# Editing a minibinder against a GNAT family acetyltransferase

The target is an acetyltransferase (GNAT) family protein, possibly one domain of it: MGPRRPPTAETPVIRTARIDDPLARPLLDELRREYTERYGSLGDSELSSVPAAHFAPPDGLLLLLVLDGRPVAGGAYRRHDARTAEVKRMWTASDSRRRGHARTVLAALERAAARAGYTRMHLTTGPRQPEARALYLAAGYTPGFDPAADPETLGPLPFDKVLAPAAPEDAPAAPAVRARAGTATRAGRADR

The starting binder is a helical minibinder of 63 residues: MSEREKAMRDFYSGKGEEILEAVAKAKGMTVEELVEEVRKSGLSFEEQVVLAYRLYQEVKAKQ

Co-folded model of the target and the binder:
Amino acid sequence: MGPRRPPTAETPVIRTARIDDPLARPLLDELRREYTERYGSLGDSELSSVPAAHFAPPDGLLLLLVLDGRPVAGGAYRRHDARTAEVKRMWTASDSRRRGHARTVLAALERAAARAGYTRMHLTTGPRQPEARALYLAAGYTPGFDPAADPETLGPLPFDKVLAPAAPEDAPAAPAVRARAGTATRAGRADR
Amino acid sequence: MSEREKAMRDFYSGKGEEILEAVAKAKGMTVEELVEEVRKSGLSFEEQVVLAYRLYQEVKAKQ
């Protein structure tokens, strides 16, 4: 009846970073490979088309989920309009998938966007990204397309969500928001 | 569908490299050379996609 197991499951920590920060390098490198595979030789143009400053405060933000000093997931938003932030650069490290990391990052981005004064979150994803579609549907986004249509007959797939009002407290005082598995712990934005 | 919507659909559905290859062949250049020429135009990513699509339609119209 000894200890059940070593504490191998450290709690990942949310860190703010600039997109040109070395800590963000794994996100950029893996996204570049993925975009080239999906969109061909123009894929790198999509990644380079948005200035780094657009993903920095006050209008934007980049978050990384860090486990044992290593980024395992991340995402960003930028200003879409006065009330709407646009999600970009969602990433989960290839060796860290199916652990709820993308949902954790997305929830943190939504809370940060609400604190910055945005009332809506918008994004588009490609038809060849079924994991992304599943993520946004599970996170309560409304598709702006017919979900019964064959996604390969559609173009970019828009999603939108009305954000819960910003919570006044921020439970951890540290520079990073504590991450939690599953939607119940952080998806309860109404309690914040 | 608008030209922009058709172009984005084709690139997002995976036809992008096929389109670039056809245009590059018709212009007597490599895909890398075509992409670099398109990037130097100063166009946004979506405008680059629309440009490539438009060039592709011109190539198809000659067939």

The site has two main parts. One is a largely helical stretch of the target from Arg38 to Ser49, which the binder meets chiefly with helices 2, 3 and 4. The other, met by helix 1, comprises the target's Thr125 to Arg128 and Pro151 to Pro156. All structures and binding outcomes here are computed by a model, not measured.

Trial 1. The binder receives glutamate in place of Arg39 and histidine in place of Gln48. The predicted outcome for binding, compared with the starting design, is a large loss. Both original residues, on helices 3 and 4 respectively, hydrogen-bond to the target's Ser45, while the variant has no reliable bound structure. Glutamate brings negative charge near the target's Asp44, and histidine may not reproduce glutamine's hydrogen bond. Either could be responsible, and both are dropped.

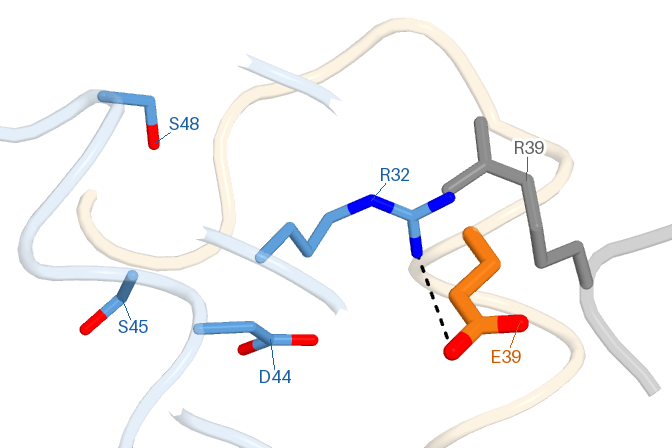
Glutamate in place of Arg39 near the target's Arg32, Asp44, Ser45 and Ser48, with the old side chain gray, the new one orange and target residues blue. Dashes in these pictures mark polar contacts in a single prediction; some don't hold up in repeat predictions, and the text doesn't count them.

Trial 2. Two changes are made to the binder: leucine in place of Arg39 and methionine in place of Phe45. The computed outcome for binding is a steep decline. Arg39 hydrogen-bonds to the target's Ser45, and Phe45, on helix 4, lies against the target's Leu42, Ser45 and Glu46. The model cannot place the variant with confidence. Leucine's side chain cannot hydrogen-bond and methionine lacks a broad, rigid ring, but their effects cannot be separated here. Neither is kept.

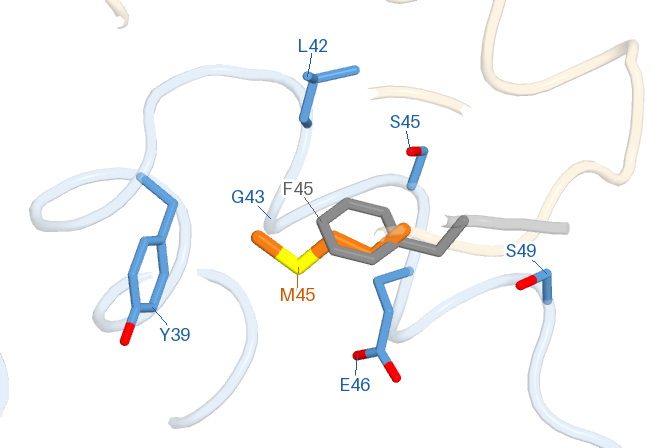
Methionine in place of Phe45, among the target's Tyr39, Leu42, Gly43, Ser45, Glu46 and Ser49.

Trial 3. Tyrosine in place of Phe45 renders the binder less sticky toward the target, by prediction. The ring still touches the target's Leu42 and Glu46 but loses Ser45. The binder's Arg39 gains a salt bridge to the target's Asp44, yet the design still falls behind. Tyrosine adds only a hydroxyl, which suggests that this spot suits a fully nonpolar ring. Phe45 stays.

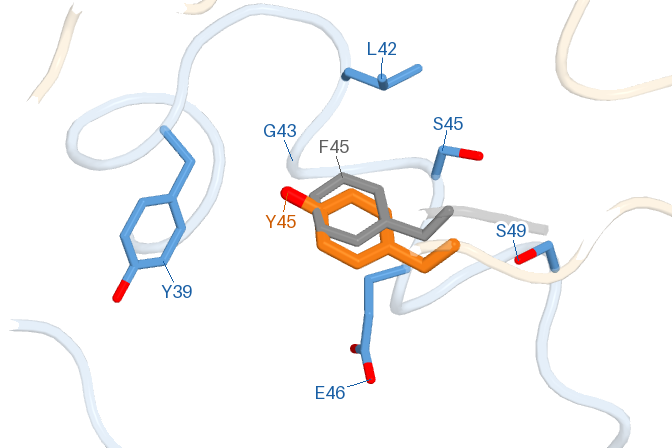
Tyrosine in place of Phe45, among the target's Tyr39, Leu42, Gly43, Ser45, Glu46 and Ser49.

Trial 4. For isoleucine in place of Val49, the predicted binding outcome against the starting design is a gain. Both side chains, on helix 4, only graze the target's Leu42, while elsewhere the binder's Tyr12 picks up the target's Gly155. The extra methylene may fill space beside the leucine or settle the binder's helices, though the contacts do not establish either. Ile49 is carried forward.

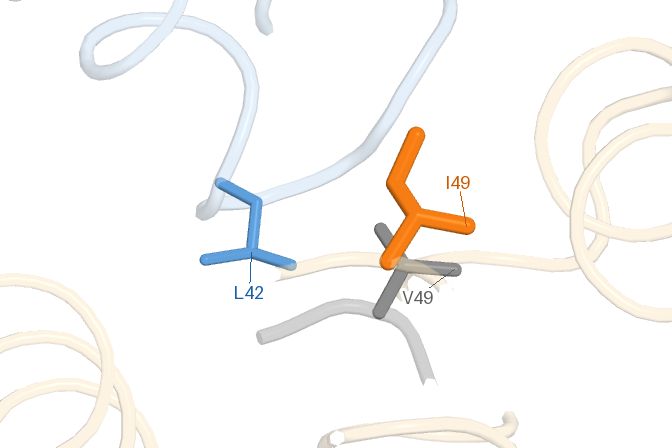
Isoleucine in place of Val49, beside the target's Leu42.

Trial 5. Helix 1 is changed twice, with lysine in place of Arg9 and phenylalanine in place of Tyr12. Modelled binding declines sharply from the best design so far. Arg9 rests on the target's Thr153 and Gly155, and Tyr12 nestles among its Tyr39, Gly126, Pro127, Gly155 and Pro156. No dependable complex emerges for the variant. Although charge and aromatic ring are preserved, arginine's flat guanidinium group or tyrosine's hydroxyl may matter. Both edits are discarded.

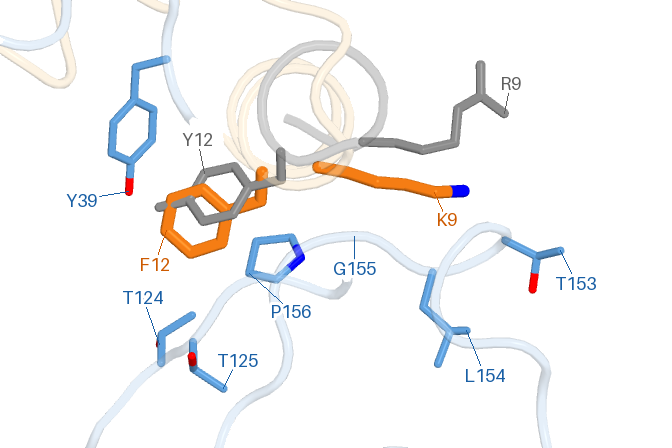
Lysine in place of Arg9 and phenylalanine in place of Tyr12, near the target's Tyr39, Thr124, Thr125 and Thr153 to Pro156.

Trial 6. Glutamine in place of Ser13 is predicted to make the binder stickier than the best design so far. The backbone at this helix 1 position hydrogen-bonds to the target's Arg128 both before and after. Glutamine adds hydrogen bonds to the backbone of the target's Pro151 and Leu154, and leans on Glu152. Its longer side chain and terminal amide plausibly reach backbone groups that serine cannot. Gln13 is carried forward.

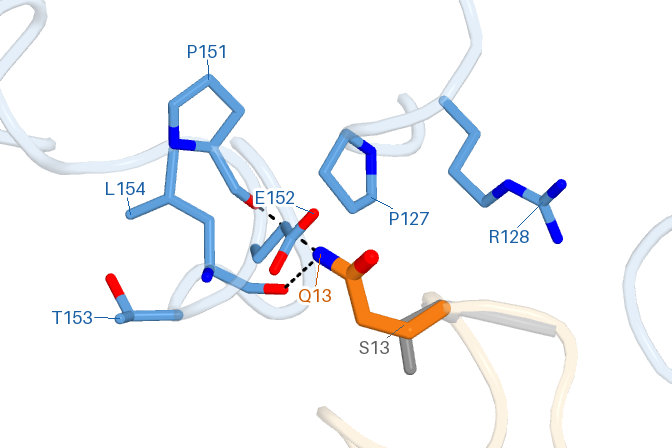
Glutamine in place of Ser13, with the target's Pro127, Arg128 and Pro151 to Leu154.

Trial 7. The computed binding outcome for leucine in place of the binder's Ser41, relative to the best design so far, is a wash. Neither residue at this helix 3 position keeps a lasting contact with the target, so the added hydrophobic surface apparently has nothing there to bury against. The serine remains.

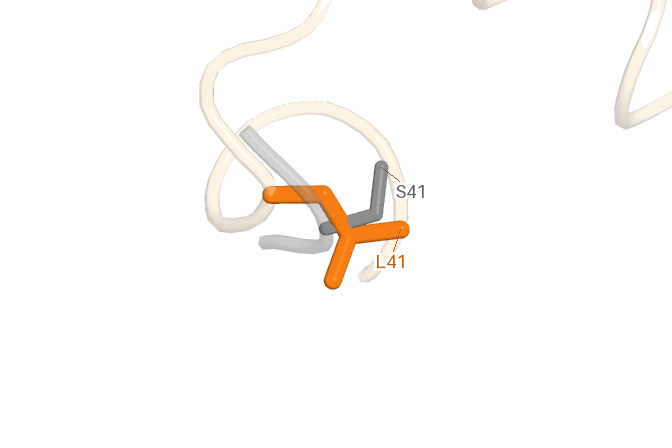
Leucine in place of the binder's Ser41, with no target residue close enough to be drawn.

Trial 8. The binder takes serine in place of Arg9 and tryptophan in place of Gly16. The result is a large decline in predicted binding. Arg9 lies along the target's Thr153, Leu154 and Gly155, and Gly16, on helix 2, just brushes the target's Tyr39. The variant's placement is too uncertain to interpret. Serine may be too short to cover that stretch, or tryptophan too bulky for a space that holds glycine. Neither edit is retained.

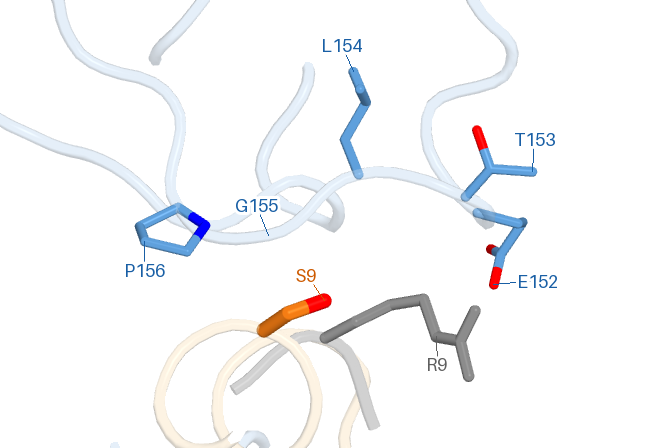
Serine in place of Arg9, near the target's Glu152 to Pro156.

Trial 9. Glutamate in place of Gln57 leaves the binder about as sticky as the best design so far, according to the model. This helix 4 position has no consistent contact with the target in either form, so the new charge is probably too distant to matter. Gln57 stays.

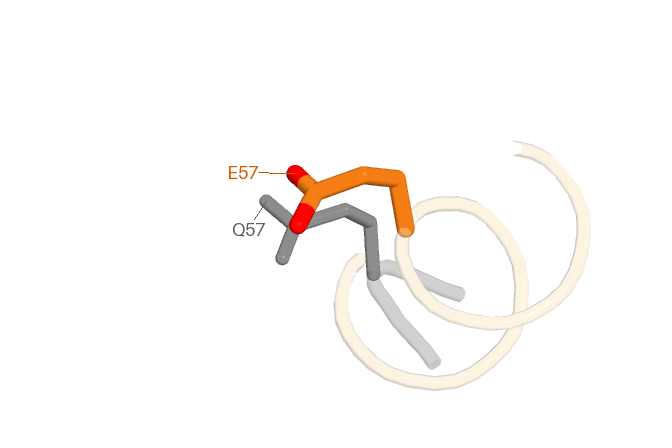
Glutamate in place of Gln57, with no target residue near enough to be shown.

Trial 10. For arginine in place of Phe45, the predicted outcome against the best design so far is a heavy loss of binding. The phenyl ring sits against the target's Tyr39, Leu42, Ser45 and Glu46, whereas the arginine variant finds no convincing position. The target's Glu46 might look like a partner for a positive charge, but this result and trial 3 suggest that nonpolar packing matters more here. Phe45 is retained.

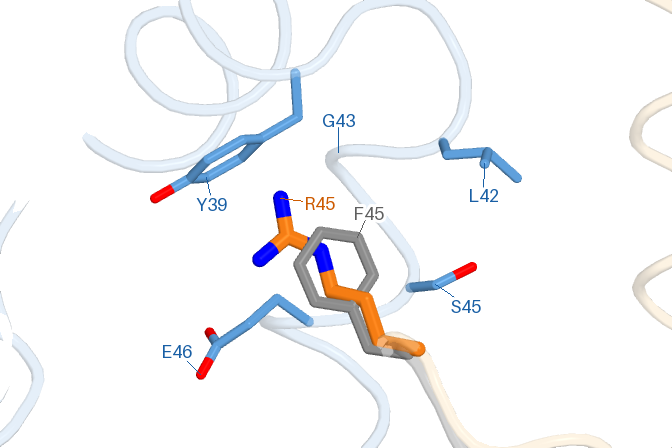
Arginine in place of Phe45, superposed with the target's Tyr39, Leu42, Gly43, Ser45 and Glu46.

Trial 11. One change is made to the binder: lysine in place of Arg39. Computed binding is essentially unchanged. In the best design so far, Arg39 forms a salt bridge with the target's Asp44 and a hydrogen bond with Ser45. Lysine keeps the bridge but merely rests against Ser45, and the binder's Phe45 gains contact with the target's Gly43. The positive charge thus seems more important than that hydrogen bond. Arg39 stays.

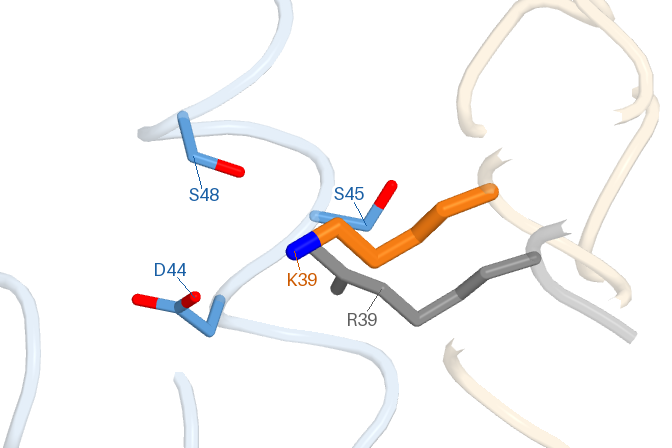
Lysine in place of Arg39, near the target's Asp44, Ser45 and Ser48.

Trial 12. Alanine in place of Glu17 and isoleucine in place of Val35 together render the binder far less sticky in the prediction. Glu17, on helix 2, touches the target's Gly40 and hydrogen-bonds to both the backbone and side chain of its Ser41. Val35, on helix 3, sits against the target's Ser41 and Leu42. The variant yields no trustworthy complex. Alanine cannot supply those hydrogen bonds and isoleucine may crowd its neighbors, but neither edit is tested alone. Both are dropped.

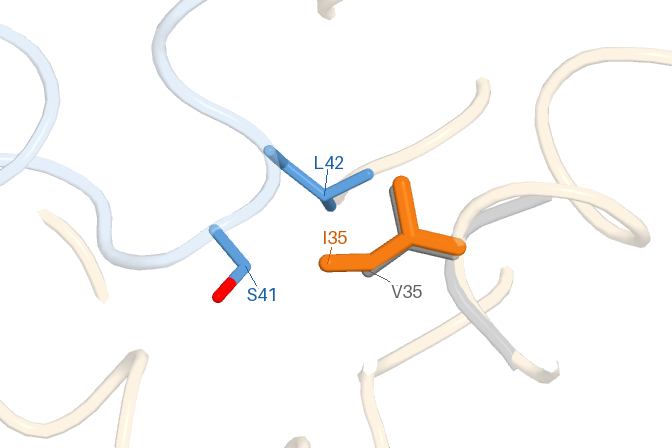
Isoleucine in place of Val35, superposed with the target's Ser41 and Leu42.

Trial 13. For lysine in place of Arg39 together with valine in place of Ala52, the modelled binding outcome over the best design so far is a gain. Lysine behaves as in trial 11, bridging to the target's Asp44 and resting on Ser45, while the binder's Phe45 again reaches the target's Gly43. Position 52, on helix 4, only skims the target's Leu42 before and after. Since lysine alone makes little difference, the gain likely comes from valine or from the pairing. Tighter hydrophobic packing is possible, though the contacts do not show it. Both edits are carried forward.

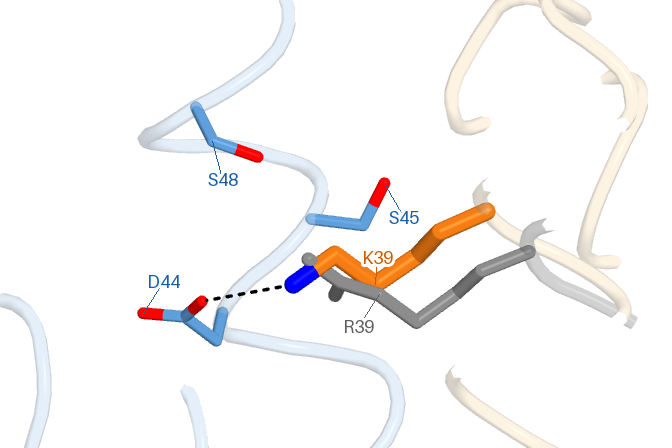
Lysine in place of Arg39, with the target's Asp44, Ser45 and Ser48.

Trial 14. The binder is given serine in place of Tyr12, and predicted binding falls steeply from the best design so far. Tyrosine spans the target's Tyr39, Gly126, Pro127, Gly155 and Pro156. With serine the binder shifts, and position 12 instead touches the target's Arg38 and forms a backbone-to-backbone hydrogen bond with it. The binder's Phe11 and Ile49 gain the target's Tyr39, but Arg9 loses the target's Thr153 and Leu154, and Gln13 loses its bond to Arg128. The large ring appears to hold helix 1 in position. Tyr12 stays.

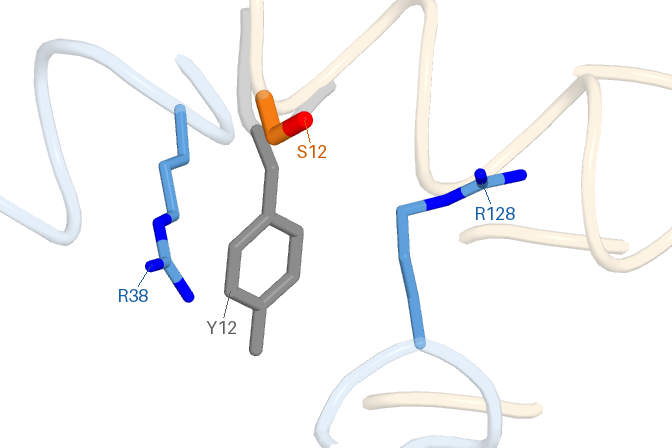
Serine in place of Tyr12, with the two designs superposed and the target's Arg38 and Arg128 drawn.

Trial 15. Glutamate in place of Lys39 is expected to make the binder much less sticky than the best design so far. Lysine pairs with the target's Asp44 and lies against Ser45, while the glutamate variant cannot be placed reliably. Reversing the charge probably turns attraction into repulsion, which could also account for trial 1. Lys39 is kept.

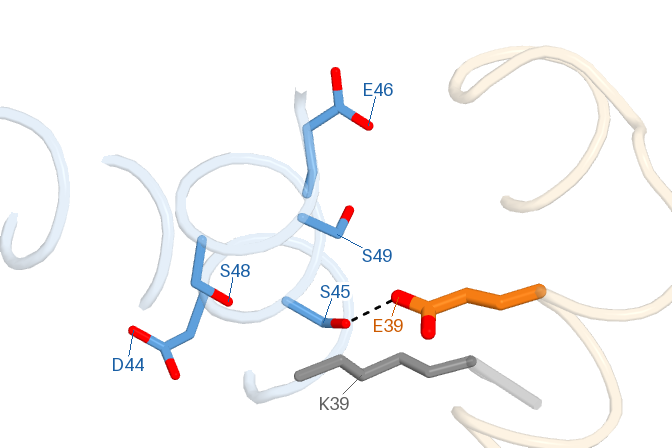
Glutamate in place of Lys39, near the target's Asp44, Ser45, Glu46, Ser48 and Ser49.

The best design overall comes from trial 13 and differs from the start by Gln13, Lys39, Ile49 and Val52. It has a confidently modelled interface and is predicted to bind far better than the starting design.

Its sequence is: MSEREKAMRDFYQGKGEEILEAVAKAKGMTVEELVEEVKKSGLSFEEQIVLVYRLYQEVKAKQ

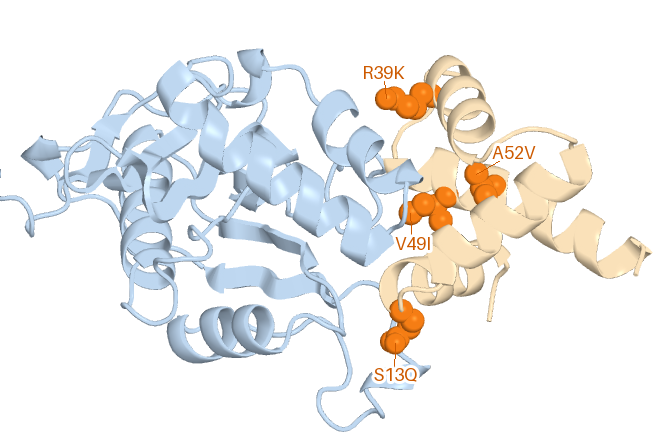
The whole final complex, with the target pale blue, the binder pale orange and side chains that differ from the start as orange spheres.

On the binder's helix 1, the predictions favor tyrosine at 12, filling the space between the target's Tyr39, Pro127 and Pro156, and glutamine at 13, reaching the backbone of the target's Pro151 and Leu154. Facing the target's helical stretch, they favor phenylalanine at 45 against Leu42 and a positive charge, lysine or arginine, at 39 beside Asp44. Slightly larger hydrophobic residues suit the edge of the target's Leu42: isoleucine at 49 and probably valine at 52.

The binder's Arg9, Gly16, Glu17, Val35 and Gln48 are sensible to preserve, although each is changed only alongside another residue. The edits at binder positions 41 and 57, away from the target, offer no computed benefit. The predictions argue against shrinking Tyr12 to serine, adding a hydroxyl or positive charge at 45, and placing a negative charge at 39.